Biochemist: The target is a bacterial PBP domain-containing protein, and the design is a 64-residue minibinder.

Target: MNRFVNWMVLSAGLWWAVPTVAADFVVVVNPEVAISGLTKDDLKRIYQGEKTEWPGDGAIVPFDQDAGSPLRAAFSKEVLGTTVAEVQTFWINKKMTGGLTGPKVFRSSTLVKKFVARTPGAIAYLAADEVDDTVKVVAVSGL

Starting binder: SEEEREYEEDVEEIVKLVLTVMRRRGDYSEEMMKKLIKITMEMMGVDDEALYEDAVERIKKKLQ

How do they fit together?

Structural biologist: Every structure and binding effect here is a computed prediction, not a laboratory measurement. Two binder helices lie against a target helix. Binder Leu17, Val21, Ile39, Thr40 and Met43 surround target Ile92, while Met32, Lys35, Leu36 and Ile39 cover target Met96. Binder Glu13 and Arg25 hydrogen-bond to target Gln88 and Asn93, respectively, and binder Arg24 forms a salt bridge with target Glu86. Each variant is compared with the baseline, the best design so far.

Biochemist: What does p.Arg24Gln/p.Leu51Met do?

Structural biologist: It ranks much higher and becomes the baseline. On binder helix 1, Gln24 trades the salt bridge for a hydrogen bond to target Asn93, a natural partner for an amide. Position 51, on helix 3, makes no lasting target contact either way. The new bond may help, but neither edit is tested alone.

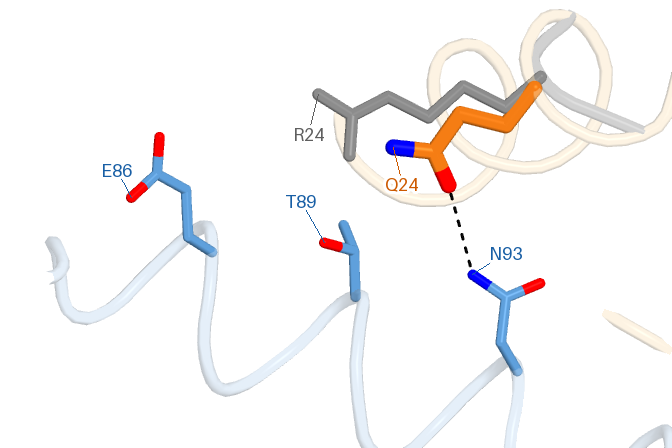
Binder p.Arg24Gln near target Glu86, Thr89 and Asn93, with the old side chain gray, the new one orange and target residues blue. Only one of the repeated predictions is pictured each time, with dashes for its possible hydrogen bonds; the discussion ignores those that don't recur across predictions.

Biochemist: And p.Thr40Val?

Structural biologist: Predicted binding is sharply reduced. Both side chains rest against target Ile92 from helix 2, so the contacts don't explain it. Valine is similar in shape, so perhaps threonine's hydroxyl matters.

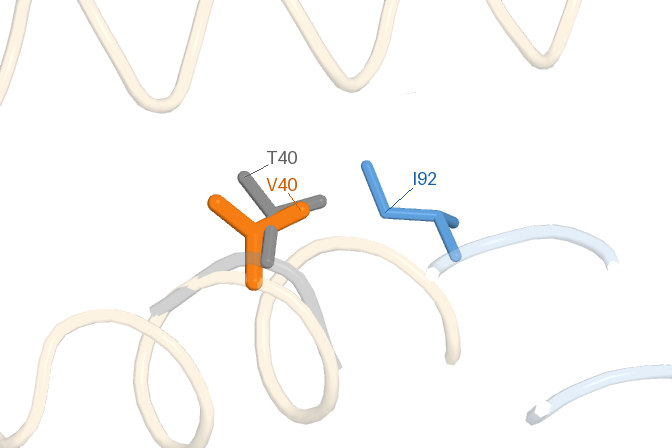
Binder p.Thr40Val beside target Ile92.

Biochemist: How does p.Leu17His/p.Met43Thr fare?

Structural biologist: It ranks far lower, and the binder cannot be placed reliably. Both original residues lie against target Gln88 and Ile92, so making them polar probably weakens the hydrophobic center of the interface.

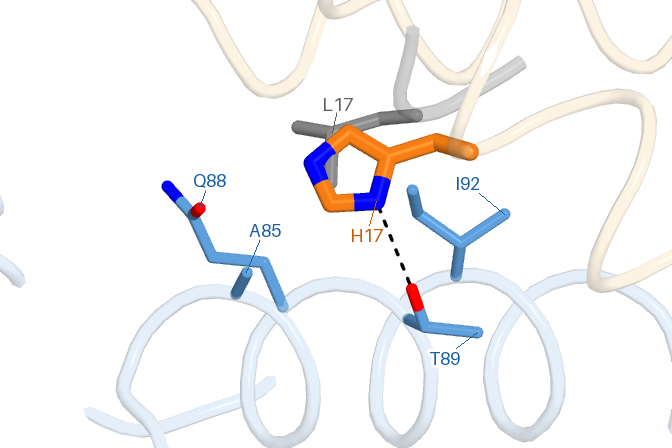
Binder p.Leu17His with target Ala85, Gln88, Thr89 and Ile92.

Biochemist: What about p.Leu17Thr/p.Val46Gln?

Structural biologist: This variant is predicted to destabilize the complex greatly, and its arrangement is uncertain. Binder Val46, in a loop, only grazes target Arg107 in the baseline. Losing the more engaged Leu17 is the likelier cause, though that is not isolated.

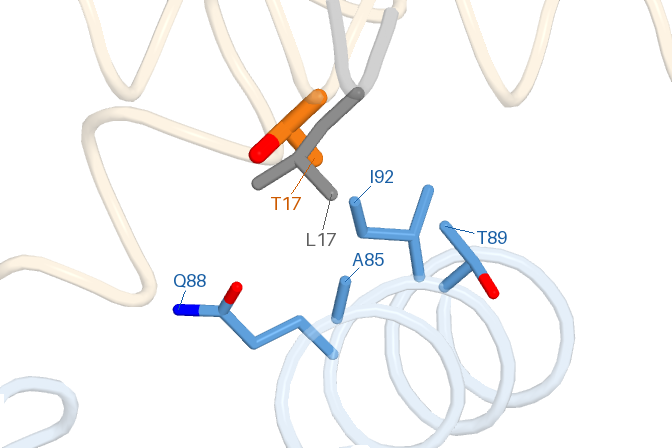
Binder p.Leu17Thr with target Ala85, Gln88, Thr89 and Ile92.

Biochemist: Take p.Glu13Ser/p.Ile39Thr.

Structural biologist: That ranks lower. Binder Ser13 loses the hydrogen bond to target Gln88, and Thr39 keeps target Lys95 and Met96 but lets go of Ile92. Binder Met43 also leaves Gln88. A new salt bridge from binder Glu42 to Lys95 apparently cannot make up for the shorter side chains.

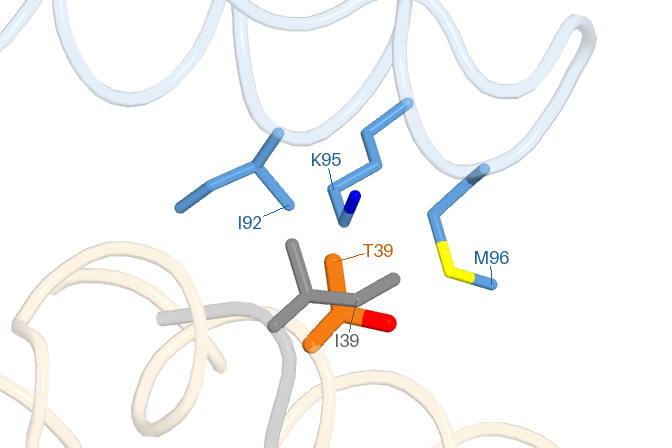
Binder p.Ile39Thr with target Ile92, Lys95 and Met96.

Biochemist: What happens with p.Glu13Tyr?

Structural biologist: Predicted binding is greatly reduced. The edit replaces the glutamate bonded to target Gln88 with a bulky ring, but no dependable arrangement emerges to show what the ring does.

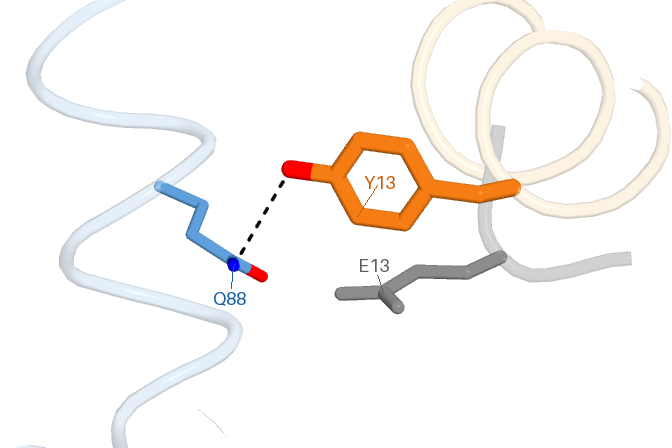
Binder p.Glu13Tyr beside target Gln88.

Biochemist: And p.Glu42His?

Structural biologist: The variant ranks lower. Binder Glu42, on helix 2, only brushes target Lys95, and histidine makes no lasting contact. A negative charge near that lysine may be useful even without a firm bridge.

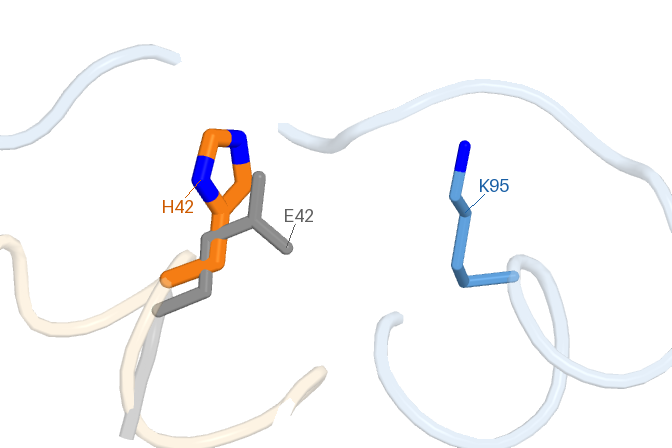
Binder p.Glu42His near target Lys95.

Biochemist: How about p.Glu42Met at the same position?

Structural biologist: It is predicted to destabilize the complex substantially. Methionine does settle against target Lys95, while binder Met43 shifts from target Gln88 to Trp91. Added packing seems a poor exchange for the charge, and that shift may cost something too.

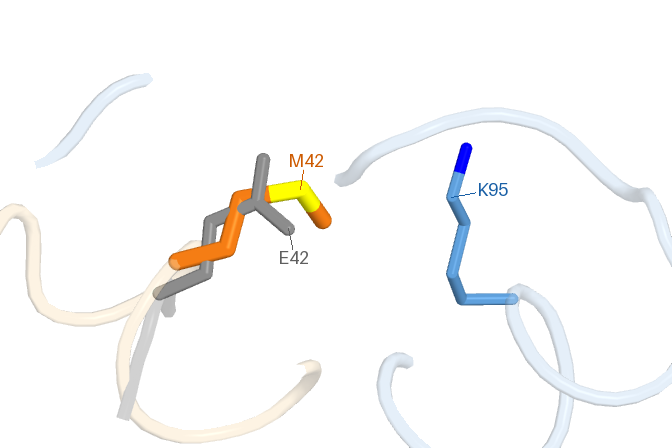
Binder p.Glu42Met near target Lys95.

Biochemist: Where does p.Asp10Arg/p.Met43Val land?

Structural biologist: Predicted binding is improved, and both edits enter the baseline. On helix 1, Asp10 has no lasting partner, whereas Arg10 forms a salt bridge with target Asp66, despite the like charge of target Arg107 nearby. Compact, nonpolar Val43 keeps target Gln88 and Ile92 and adds Trp91. Binder Glu42 now bridges to target Lys95, while Thr20 loosens from target Thr89. Either edit could be responsible.

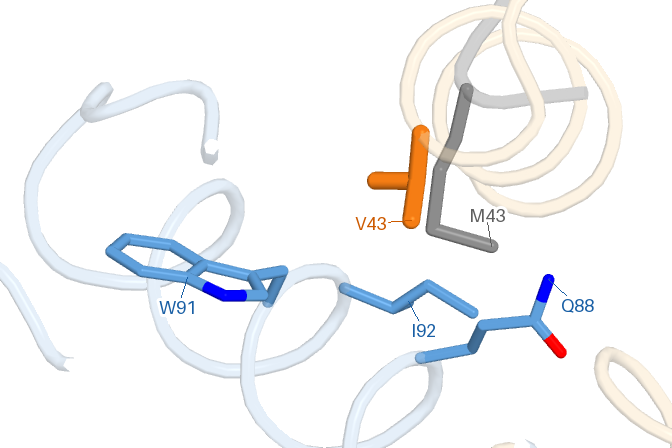
Binder p.Met43Val with target Gln88, Trp91 and Ile92.

Biochemist: What does p.Met44Glu give?

Structural biologist: It ranks lower. Binder Met44, on helix 2, only skims target Gln88 and Val105, while glutamate gains a salt bridge to target Arg72 and a hydrogen bond and packing with Gln88. However, binder Leu17 loses target Ile92, and Val43 loses Gln88. The polar gains seem to come at the expense of central packing.

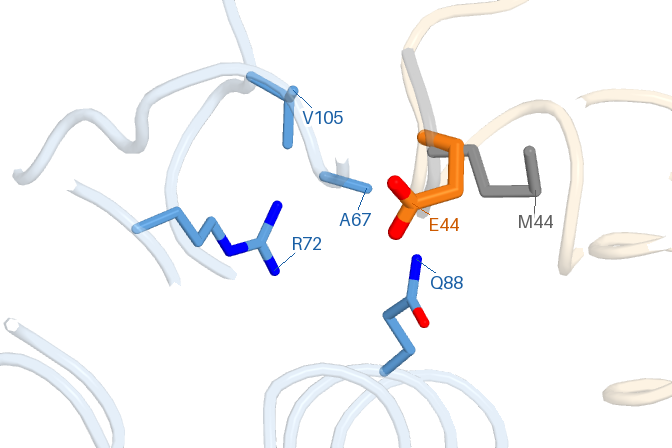
Binder p.Met44Glu with target Ala67, Arg72, Gln88 and Val105.

Biochemist: And p.Val21Asn/p.Ile39Trp?

Structural biologist: Predicted binding falls steeply, with no trustworthy placement. Both original residues touch target Ile92. Asparagine brings polarity to that greasy patch and tryptophan may crowd it, but their effects cannot be separated.

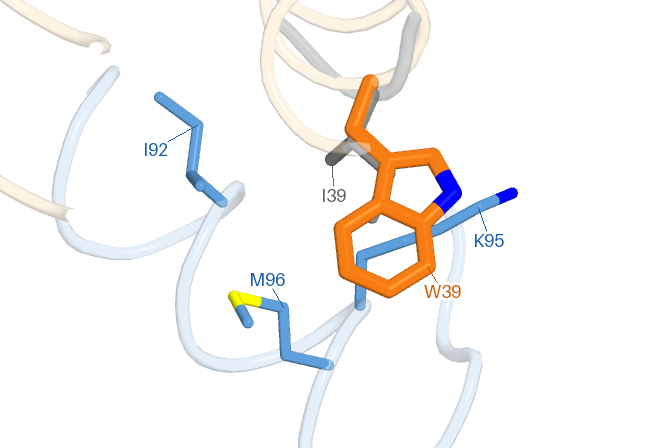
Binder p.Ile39Trp with target Ile92, Lys95 and Met96.

Biochemist: What about p.Glu42Asp?

Structural biologist: Predicted binding is essentially unchanged, so Glu42 stays. The shorter aspartate gives up the salt bridge and hardly reaches target Lys95. Taken with histidine and methionine on the earlier baseline, this suggests that charge matters more than the bridge itself.

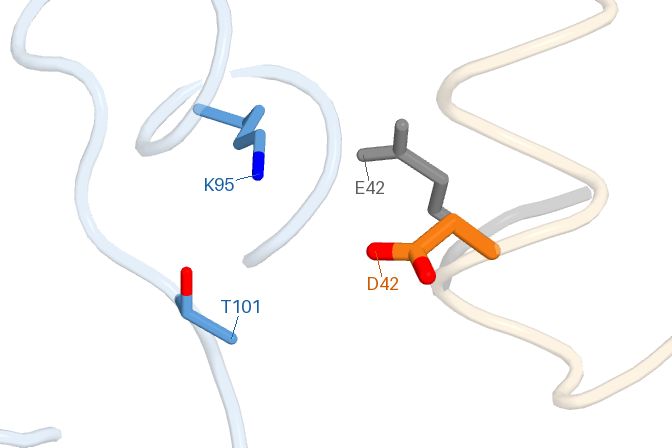
Binder p.Glu42Asp near target Lys95 and Thr101.

Biochemist: How does p.Leu17Ser/p.Ile39Met compare?

Structural biologist: It ranks far below the baseline. Binder Leu17 fits against target Ala85, Gln88 and Ile92, whereas little serine makes only glancing contacts. Met39 retains target Lys95 and Met96 but loses Ile92. Binder Met44 gains target Gln88, and Lys35 loses Met96. Uncovering Ile92 from both helices is the probable cost.

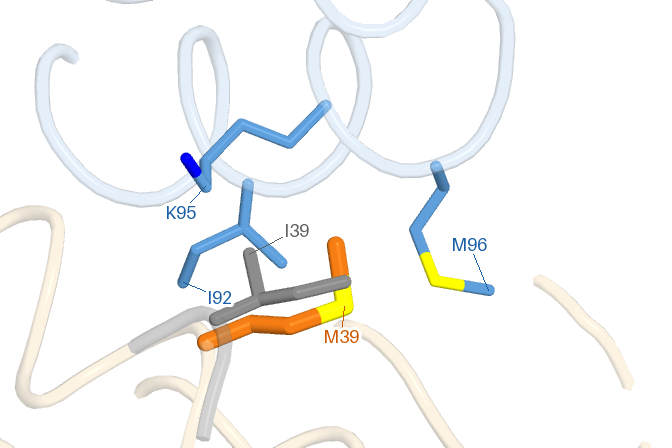
Binder p.Ile39Met with target Ile92, Lys95 and Met96.

Biochemist: And p.Thr20Tyr/p.Met32Ile?

Structural biologist: The ranking is about level, and neither edit is kept. The larger Tyr20 turns a faint contact with target Thr89 into proper packing, while the shorter Ile32 nearly loses target Met96. The effects may cancel, or both may be small.

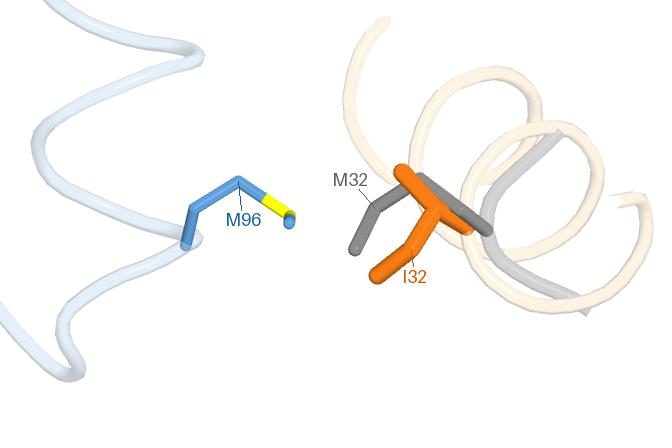
Binder p.Met32Ile beside target Met96.

Biochemist: What comes of p.Arg10Glu/p.Val43Tyr?

Structural biologist: It is predicted to destabilize the complex strongly. Reversing the charge at binder position 10 removes the bridge to target Asp66, leaving just a faint touch on target Arg107. Tyr43 keeps valine's partners, though its bulk may shift the fit: binder Glu42 loses its bridge to target Lys95, while Thr20 and Arg25 regain contact with target Thr89 and a bond to Asn93, respectively. Both edits may contribute.

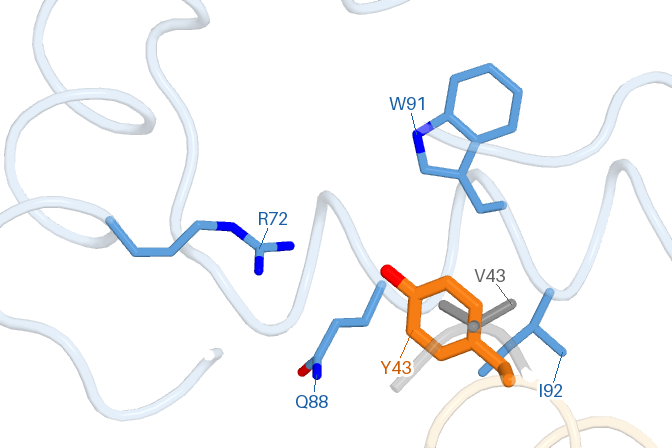
Binder p.Val43Tyr with target Arg72, Gln88, Trp91 and Ile92.

Biochemist: Consider p.Arg25Val/p.Leu36Asp.

Structural biologist: That variant ranks much lower and has no well-defined docking. Binder Arg25 and Leu36 both lean on target Met96 in the baseline. Shortening one and charging the other plausibly spoils the methionine's nonpolar surroundings.

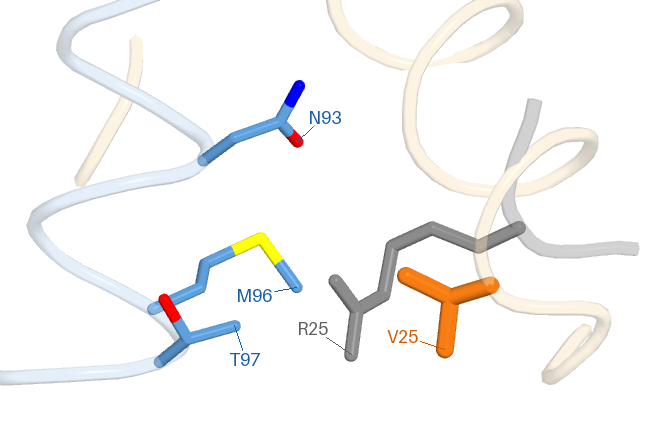
Binder p.Arg25Val with target Asn93, Met96 and Thr97.

Biochemist: What does p.Glu13Tyr do on the current baseline?

Structural biologist: Here it is predicted to stabilize the complex, and it is carried forward. Tyrosine keeps a hydrogen bond to target Gln88 and lays its ring against target Ala67, Ala85 and Gln88, although binder Leu17 loses Gln88. The same edit ranks far lower before Arg10 and Val43 arrive, so one or both may position the binder to accept the ring.

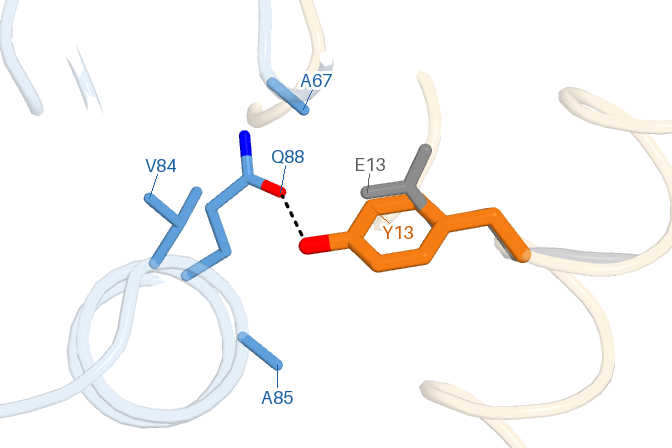
Binder p.Glu13Tyr with target Ala67, Val84, Ala85 and Gln88.

Biochemist: How about p.Ile39Glu/p.Glu42Asp?

Structural biologist: Predicted binding is heavily reduced, and the binder's position is unresolved. Binder Glu42 only brushes target Lys95 here, and aspartate alone is neutral on the previous baseline. Suspicion therefore falls on Glu39, which puts a charge where isoleucine meets target Ile92, Lys95 and Met96.

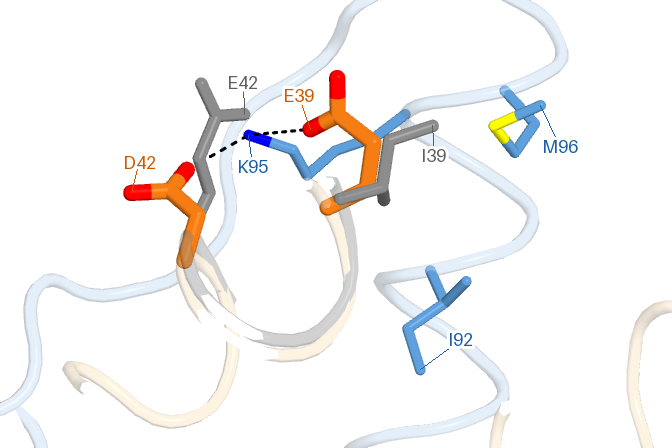
Binder p.Ile39Glu/p.Glu42Asp with target Ile92, Lys95 and Met96.

Biochemist: And p.Thr40Phe?

Structural biologist: It ranks far lower, without a credible placement. A ring may not fit where binder Thr40 meets target Ile92. Since valine also fares badly, size cannot be the only requirement.

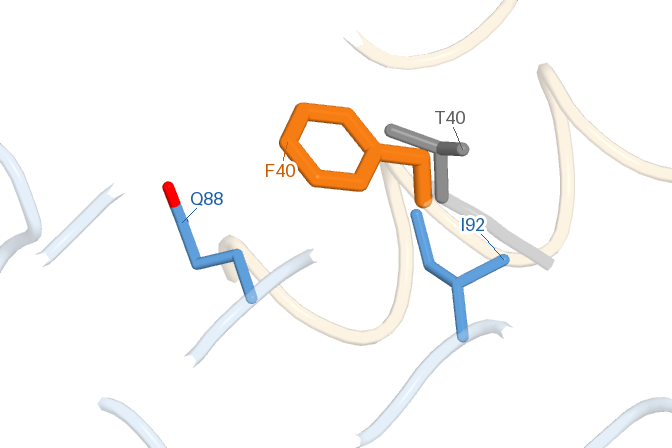
Binder p.Thr40Phe near target Gln88 and Ile92.

Biochemist: Which design is best overall?

Structural biologist: The one carrying p.Asp10Arg/p.Glu13Tyr/p.Arg24Gln/p.Met43Val/p.Leu51Met. It ranks far above the start, and its interface is predicted with confidence.

Final binder: SEEEREYEERVEYIVKLVLTVMRQRGDYSEEMMKKLIKITMEVMGVDDEAMYEDAVERIKKKLQ

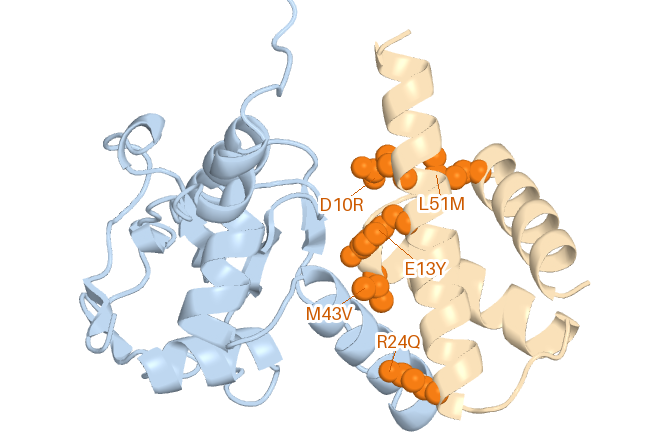
The final complex, with the target pale blue, the binder pale orange and side chains that differ from the start as orange spheres.

Biochemist: So what does this target want from a binder?

Structural biologist: The predictions favor a snug, largely nonpolar cover for target Ile92 and Met96. Binder Leu17, Val21, Ile39, Thr40 and Val43 enclose Ile92, with Val43 also reaching target Trp91. Binder Met32, Leu36 and Ile39, along with the long side chains of Arg25 and Lys35, cover Met96. Medium-sized aliphatic residues suit positions 17, 21, 36, 39 and 43, while position 40 prefers threonine to either replacement tried.

Around that center, they favor matched polar partners: binder Gln24 with target Asn93, Arg10 with target Asp66, Glu6 with target Arg107, and an acid at 42 near target Lys95. Tyrosine at 13 offers both packing and a hydrogen bond to target Gln88, but is favored only on the design with Arg10 and Val43.

They argue against putting charges, small polar residues or large rings in the center, though much of that evidence comes from paired edits, and against adding a salt bridge that costs packing around target Ile92.